# Substitutions in a nanobody against a gamma-glutamylcyclotransferase family protein

Our target is a gamma-glutamylcyclotransferase family protein from Spirosomataceae.

Target sequence: MEKLYNLFTYGTLMQGFDNPYARKLRLSANYIGKGYFNGKLFRVEWYPGALYEPDAPTRVHGEIYQLNSLEILNELDEYEDVLEDEAASLYVRKVVPVRCSQELVRDSQEVIIPCWAYLYNQPVTDLPLIENGYFKTTP

Starting nanobody, numbered sequentially along the chain: EVQLVESGGGLVQPGGSLRLSCAASGGDSSLNDSGWFRQAPGKEREFVAAINVGVDYTAYADSVKGRFTISADNSKNTAYLQMNSLKPEDTAVYYCAKSYSPRRYDWGQGTLVTVSS

In silico complex, binder last:
């Protein structure tokens, strides 16, 4: 079984956020670049939630990190409220195909990198959709 | 341990303004990632506004957009909520919060805002 060291973040774990888990991620991983997966991004409160939907016309944009160790995933699971009872979990950690920015594109149309991602696991029916797929404003 | 103390609440007529303050002390007293919540009598605590200074990000509940403004002054470890065009529906106890994760916060004791004729 191959071990997966890539993590895709689209919310409060991205660069610039000042919380202990975001800081620890930056100390425990290398920033690789920007990417996206097909899906829907919702505003929950001050934090976002994304669904992976490969056929969606919208994208979820974020950042790709290469983790130095998989042990940090235990701490990030705690941050994202991933529980043994999946139905009660705020997020679930799944592998998604992330499409990378031009720095990783070579000889082909698009580079797809499998990444861990924290997908929102509560109802989205009444949540506003972030149609452009960016949680924070891109400069 | 961080301690949060809200101030600036009171009685105001509809259409009026109030400015709430939240002073942080002890522990990690940075309010770079902080917010305001409120709880009306008989209702659940609800999100009002949040700020993250590091990414120049603010968020507001739909019910307060355009009327409320959140800000922070980290040189004073203080966050502010400017509330304009107040309505009777804004009556609640307002809580300052410092967020550590989506479901973990340190809370202040609250300050009462009453909007009534």
């Amino acid at each position: 079984m191959e071990k997966l060291y890539n993590l895709f973040t689209y919310g409060t774990l991205m660069q610039g956020f000042d919380n202990p888990y975001a800081r620890k991620l930056r100390l425990s991983a290398n920033y690789i670049g920007k990417g996206y997966f097909n899906g829907k991004l919702f505003r929950v409160e001050w934090y976002p939630g994304a669904l992976y939907e490969p056929d969606a016309p919208t994208r979820v944009h974020g950042e790709i990190y290469q983790l130095n160790s998989l042990e940090i995933l235990n701490e990030l699971d705690e941050y994202e409220d991933v529980l043994e009872d999946e139905a009660a979990s705020l997020y679930v950690r799944k592998v998604v195909p992330v499409r990378c920015s031009q720095e990783l594109v070579r000889d082909s149309q698009e580079v797809i990198i499998p990444c861990w991602a924290y997908l929102y696991n509560q109802p989205v029916t009444d949540l506003p959709l972030i149609e452009n797929g960016y949680f924070k404003t891109t400069p | 341990e961080v301690q949060l103390v809200e101030s600036g609440g009171g009685l105001v007529q509809p259409g009026g303004s109030l400015r709430l303050s939240c002073a942080a002390s002890g522990g990690d007293s940075s309010l770079n990632d902080s917010g305001w919540f409120r709880q009306a009598p008989g209702k659940e605590r609800e999100f009002v506004a949040a700020i993250n200074v590091g990414v120049d990000y603010t968020a507001y509940a739909d019910s307060v957009k355009g009327r409320f403004t959140i800000s922070a002054d980290n040189s004073k470890n203080t966050a502010y909520l400017q509330m304009n065009s107040l309505k009777p529906e804004d009556t609640a106890v307002y809580y300052c919060a410092k967020s550590y994760s989506p479901r973990r916060y340190d809370w202040g004791q609250g300050t009462l805002v009453t909007v009534s004729s």

Every structure and binding effect we discuss is computed, and none is measured.

## Asp33Phe + Asn52Gln

We begin with the nanobody's Asp33, in CDR1, which only grazes the target's Asp18 and Asn19, and its Asn52, in CDR2, which rests on Phe17. With both substitutions, predicted affinity rises, and this design becomes the current lead.

Phe33 packs against the target's Asn19 and Trp46, while Gln52 hydrogen-bonds to the Asp18 backbone. Aromatic packing and a longer polar reach could both help, but we cannot divide the credit.

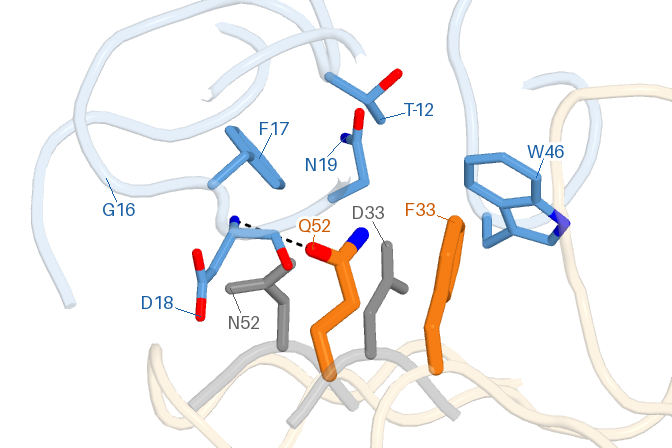
Asp33Phe + Asn52Gln near the target's Asp18, Asn19 and Trp46, with old side chains gray, new ones orange and target residues blue. In every panel, a dashed line is a polar contact in that particular model; the text goes by what most predictions agree on, which may be fewer bonds.

## Ser99Ile + Ser101Gly

In CDR3, Ser99 now hardly reaches the target's Trp46, and Ser101 lies against Tyr79. Replacing both brings a predicted gain, so we carry both substitutions forward.

Ile99 packs on Trp46, whereas Gly101 gives up most of the Tyr79 contact. Plausibly, covering the tryptophan with a hydrophobic side chain outweighs that loss.

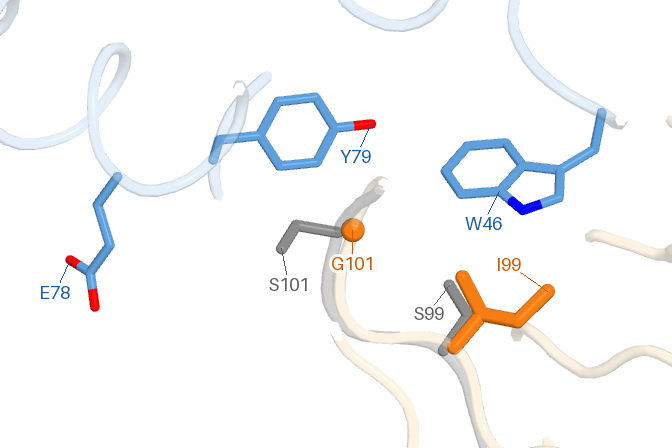
Ser99Ile + Ser101Gly beside the target's Trp46 and Tyr79.

## Tyr100Arg

Between those positions sits Tyr100, just brushing the target's Tyr21 and Tyr79. With arginine here, predicted binding is essentially unchanged, and we keep the current lead.

Arg100 makes equally little contact, suggesting that this side chain contributes little directly.

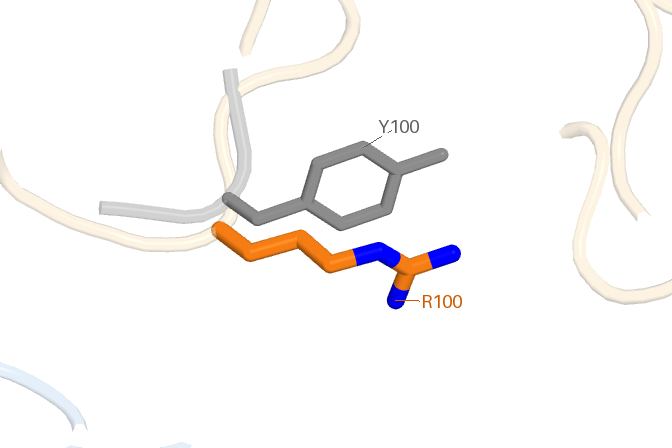
Tyr100Arg, with no target residue near enough to draw.

## Gln52Val

Back in CDR2, Gln52 packs on the target's Asp18 and hydrogen-bonds to its backbone. The valine design is less likely to bind, by the model, and is set aside.

Val52 leans on the target's Phe17 instead. Its side chain cannot form hydrogen bonds, which probably explains the cost.

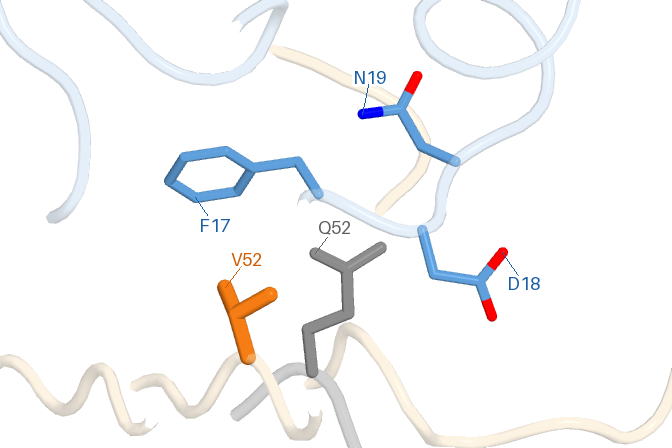
Gln52Val next to the target's Phe17, Asp18 and Asn19.

## Arg103Ile

Arg103, in CDR3, packs on the target's Asp81 and Leu90, forms a salt bridge with Asp81 and hydrogen-bonds to the Ala88 backbone. Predicted affinity falls with isoleucine.

Ile103 keeps only the packing on Asp81. An acid and a backbone carbonyl likely need the charged, hydrogen-donating tip that arginine supplies.

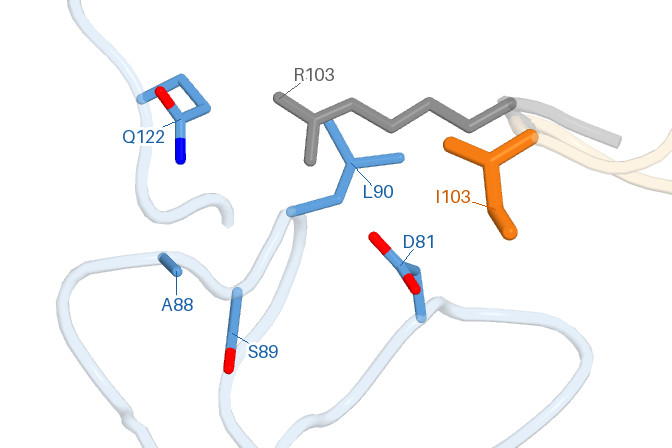
Arg103Ile among the target's Asp81, Ala88 and Leu90.

## Gln52Asn + Ile99Pro

Here we change both Gln52, bonded to the target's Asp18, and Ile99, packed on Trp46. The predicted loss is large.

Asn52, one carbon shorter, scarcely reaches Asp18. Pro99 still meets Trp46, but may constrain the CDR3 backbone unfavorably. Either substitution could be responsible.

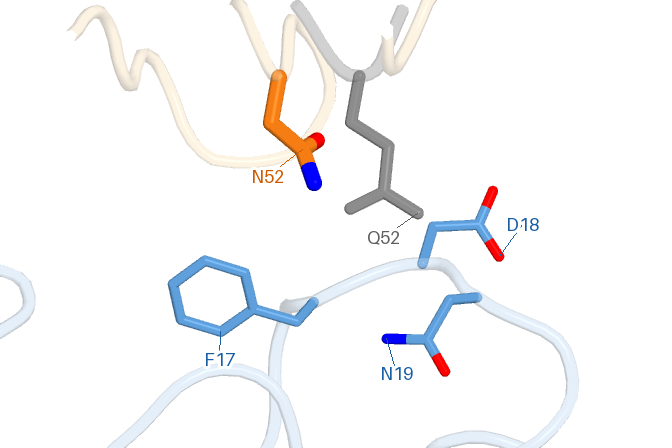
Gln52Asn beside the target's Phe17, Asp18 and Asn19.

## Pro102Glu + Arg104Phe

CDR3's Pro102 nestles among the target's Trp46, Tyr47, Tyr79, Leu90 and Tyr91. Arg104 hydrogen-bonds to Tyr21 and forms a salt bridge with Glu78. When both change, predicted binding is much weaker.

Glu102 brings a negative charge close to the target's Glu80, and Phe104 loses both polar bonds. Both changes look ill suited to an acidic surface, though their effects are not separated.

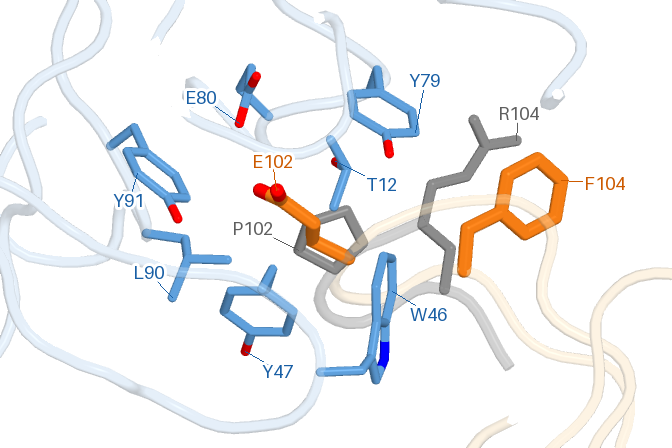
Pro102Glu + Arg104Phe, shown with the target's Trp46, Tyr79 and Glu80.

## Tyr100Asp + Gly101Gln

Both old residues lie only lightly against the target, Tyr100 near Tyr21 and Tyr79, Gly101 near Trp46 and Tyr79. This pair of substitutions lowers predicted affinity.

Gln101 hydrogen-bonds to the target's Tyr21 and the Glu78 backbone, while Asp100 finds no lasting partner. The nanobody's Gln52, Pro102 and Arg103 each lose some packing, so the new bonds may come at the expense of the overall fit.

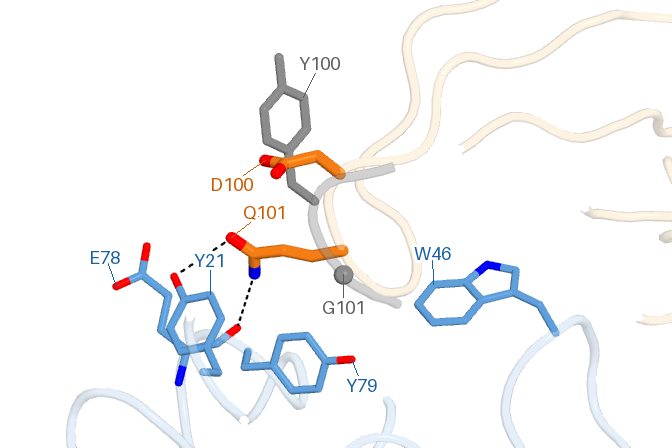
Tyr100Asp + Gly101Gln near the target's Tyr21, Glu78 and Tyr79.

## Gln52His + Pro102Leu

Next come Gln52, at the target's Asp18, and Pro102, in the aromatic pocket around Trp46. By the model, this design is far less likely to bind.

Yet His52 keeps the backbone hydrogen bond, and Leu102 keeps the pocket contacts and adds Glu80. The nanobody's Arg104 switches its salt bridge from Glu78 to Asp81. These contacts do not readily explain the drop.

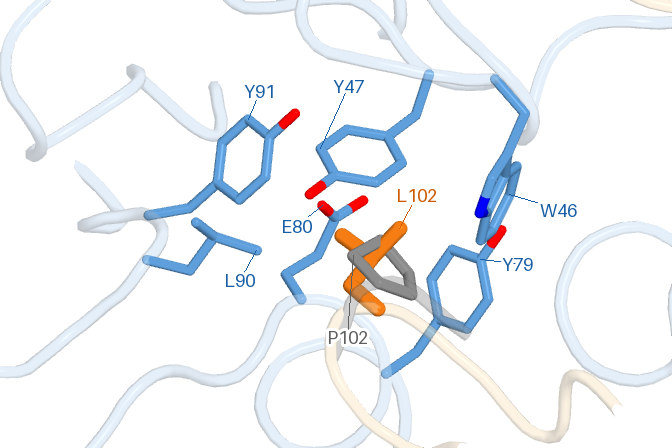
Pro102Leu among the target's Trp46, Tyr47, Tyr79 and Glu80.

## Pro102Leu

Now leucine alone replaces the proline in that pocket. Predicted affinity falls sharply, so this substitution suffices for a large loss.

Leu102 adds packing on the target's Glu80 and a backbone hydrogen bond with Tyr79, but neighboring Arg103 loses its bond to Ala88. Perhaps the branched side chain fits poorly, or the loop misses proline's rigidity.

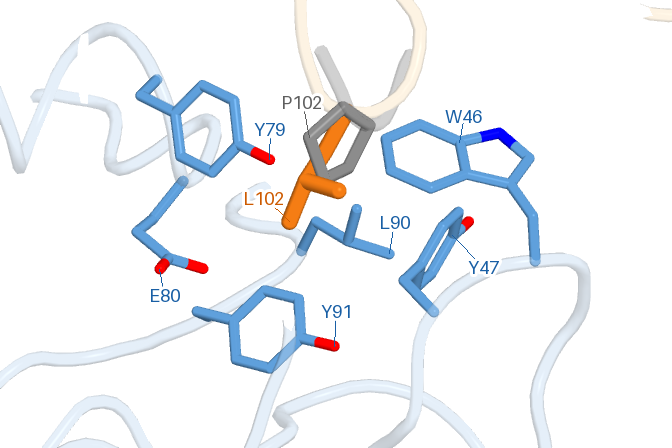
Pro102Leu with the target's Tyr79, Glu80 and Leu90.

## Pro102Lys

We stay with Pro102 and its largely aromatic surroundings, this time substituting lysine. Predicted affinity holds about level, and the current lead stays.

Lys102 preserves the packing, forms a salt bridge with the target's Glu80, and hydrogen-bonds to Tyr91 and the Tyr79 backbone. So proline is not indispensable: a flexible chain ending in a complementary charge seems to compensate for its removal.

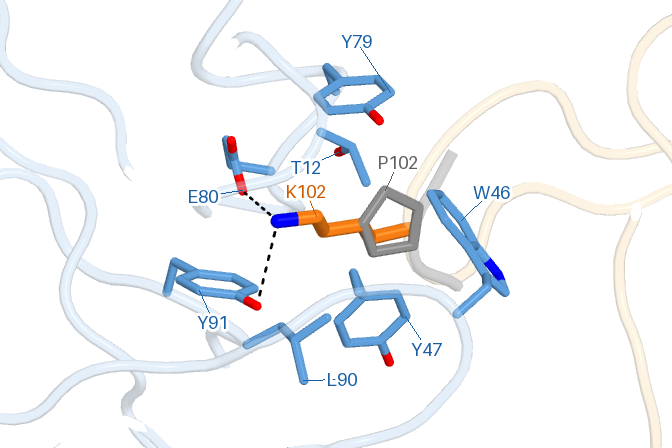
Pro102Lys with the target's Tyr79, Glu80 and Tyr91.

## Tyr57Val + Arg103Glu

Tyr57, in CDR2, packs on the target's Phe17, Phe135 and Lys136 and hydrogen-bonds to the Trp46 backbone. Arg103 pairs with Asp81. Together, these substitutions give a steep predicted loss.

Val57 touches only the target's Thr137, Glu103 only Leu90, and the nanobody's Gln52 lets go of Asp18. Removing an aromatic ring and reversing a charge probably both hurt.

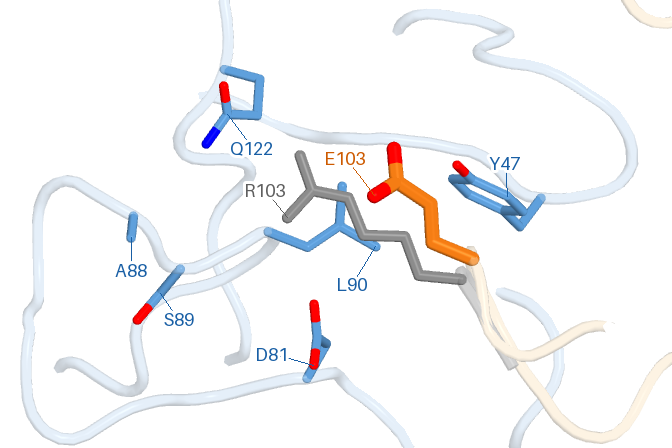
Arg103Glu near the target's Asp81, Ala88 and Leu90.

## Gly101Ser

Gly101 makes only glancing contact with the target's Trp46 and Tyr79. With the original serine restored, predicted binding is stronger, and we have a new current lead.

Ser101 packs on Tyr79 again, and may also steady the loop, although Pro102 loses Tyr91 and Arg104 loses its Glu78 salt bridge. This points to Ile99 as the source of the earlier gain from Ser99Ile + Ser101Gly.

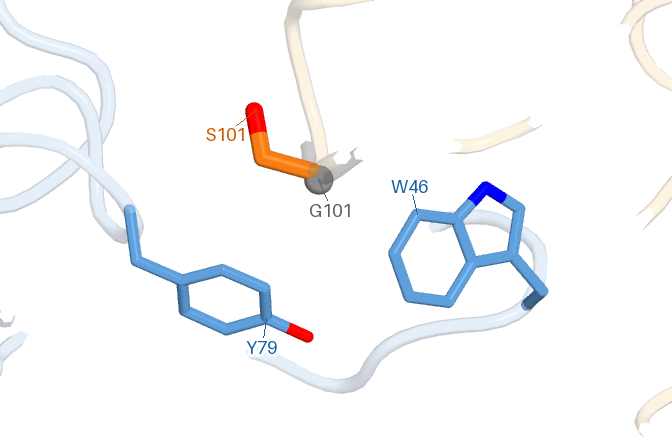
Gly101Ser beside the target's Trp46 and Tyr79.

## Phe33Val + Arg104Ile

In the current lead, Phe33 packs on the target's Trp46 and Arg104 hydrogen-bonds to Tyr21. Changing both makes the design much less likely to bind, by the model.

Val33 no longer reaches Trp46, Ile104 has no stable contact, and Arg103 loses its bond to the target's Ala88. Both replacements appear too short, though we cannot apportion the loss.

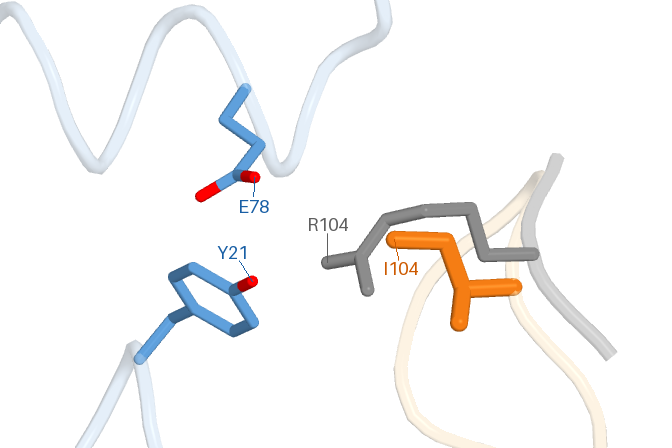
Arg104Ile near the target's Tyr21 and Glu78.

## Gln52Trp + Ser101Ile

Gln52 holds the target's Asp18 backbone, and Ser101 rests on Tyr79. With larger residues at both positions, predicted affinity drops a long way.

Trp52 spreads over the target's Thr12, Phe17, Asp18 and Asn19 without the hydrogen bond. Ile101 packs on Tyr21 and Tyr79, while Arg104 loses its bond to Tyr21. The added bulk may displace useful polar contacts.

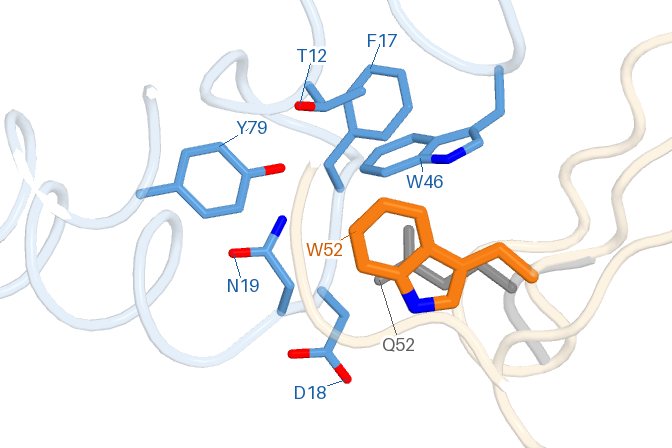
Gln52Trp beside the target's Thr12, Phe17, Asp18 and Asn19.

## Pro102Trp

Pro102 now sits against the target's Trp46, Tyr47, Tyr79 and Leu90. Tryptophan here produces a large predicted loss.

The model cannot place this design reliably, so we cannot read its contacts. The ring is probably too big for the pocket.

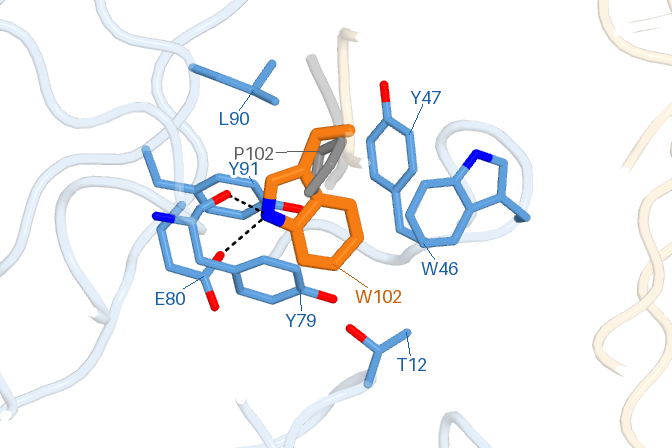
Pro102Trp with the target's Trp46, Tyr47, Tyr79 and Leu90.

## Asp33Phe + Asn52Gln + Ser99Ile

The best design overall carries these three substitutions, with serine back at 101. Its predicted binding is much stronger than the starting nanobody's, and its interface is modelled with confidence.

Final sequence: EVQLVESGGGLVQPGGSLRLSCAASGGDSSLNFSGWFRQAPGKEREFVAAIQVGVDYTAYADSVKGRFTISADNSKNTAYLQMNSLKPEDTAVYYCAKIYSPRRYDWGQGTLVTVSS

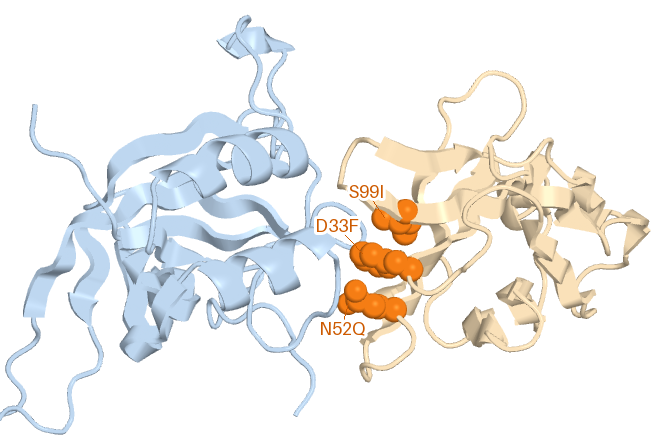
The final complex, with the target pale blue, the nanobody pale orange and the substituted side chains as orange spheres.

So what does this target want? The predictions favor surrounding its Trp46 with hydrophobic side chains: the nanobody's Phe33, Phe47, Ala50, Ala59, Ile99 and Pro102. They favor glutamine at 52 to reach the target's Asp18 backbone, and a small serine at 101 against Tyr79. The pocket at 102 takes proline, or lysine paired with the target's Glu80, while position 100 accepts tyrosine or arginine.

They also favor Arg103 facing the target's Asp81 and, on evidence from paired substitutions only, Arg104 at Tyr21 and Tyr57 on Phe17 and Phe135. They argue against acids at 102 and 103, leucine or tryptophan at 102, and trading the polar groups at 52, 103 and 104 for hydrophobic ones.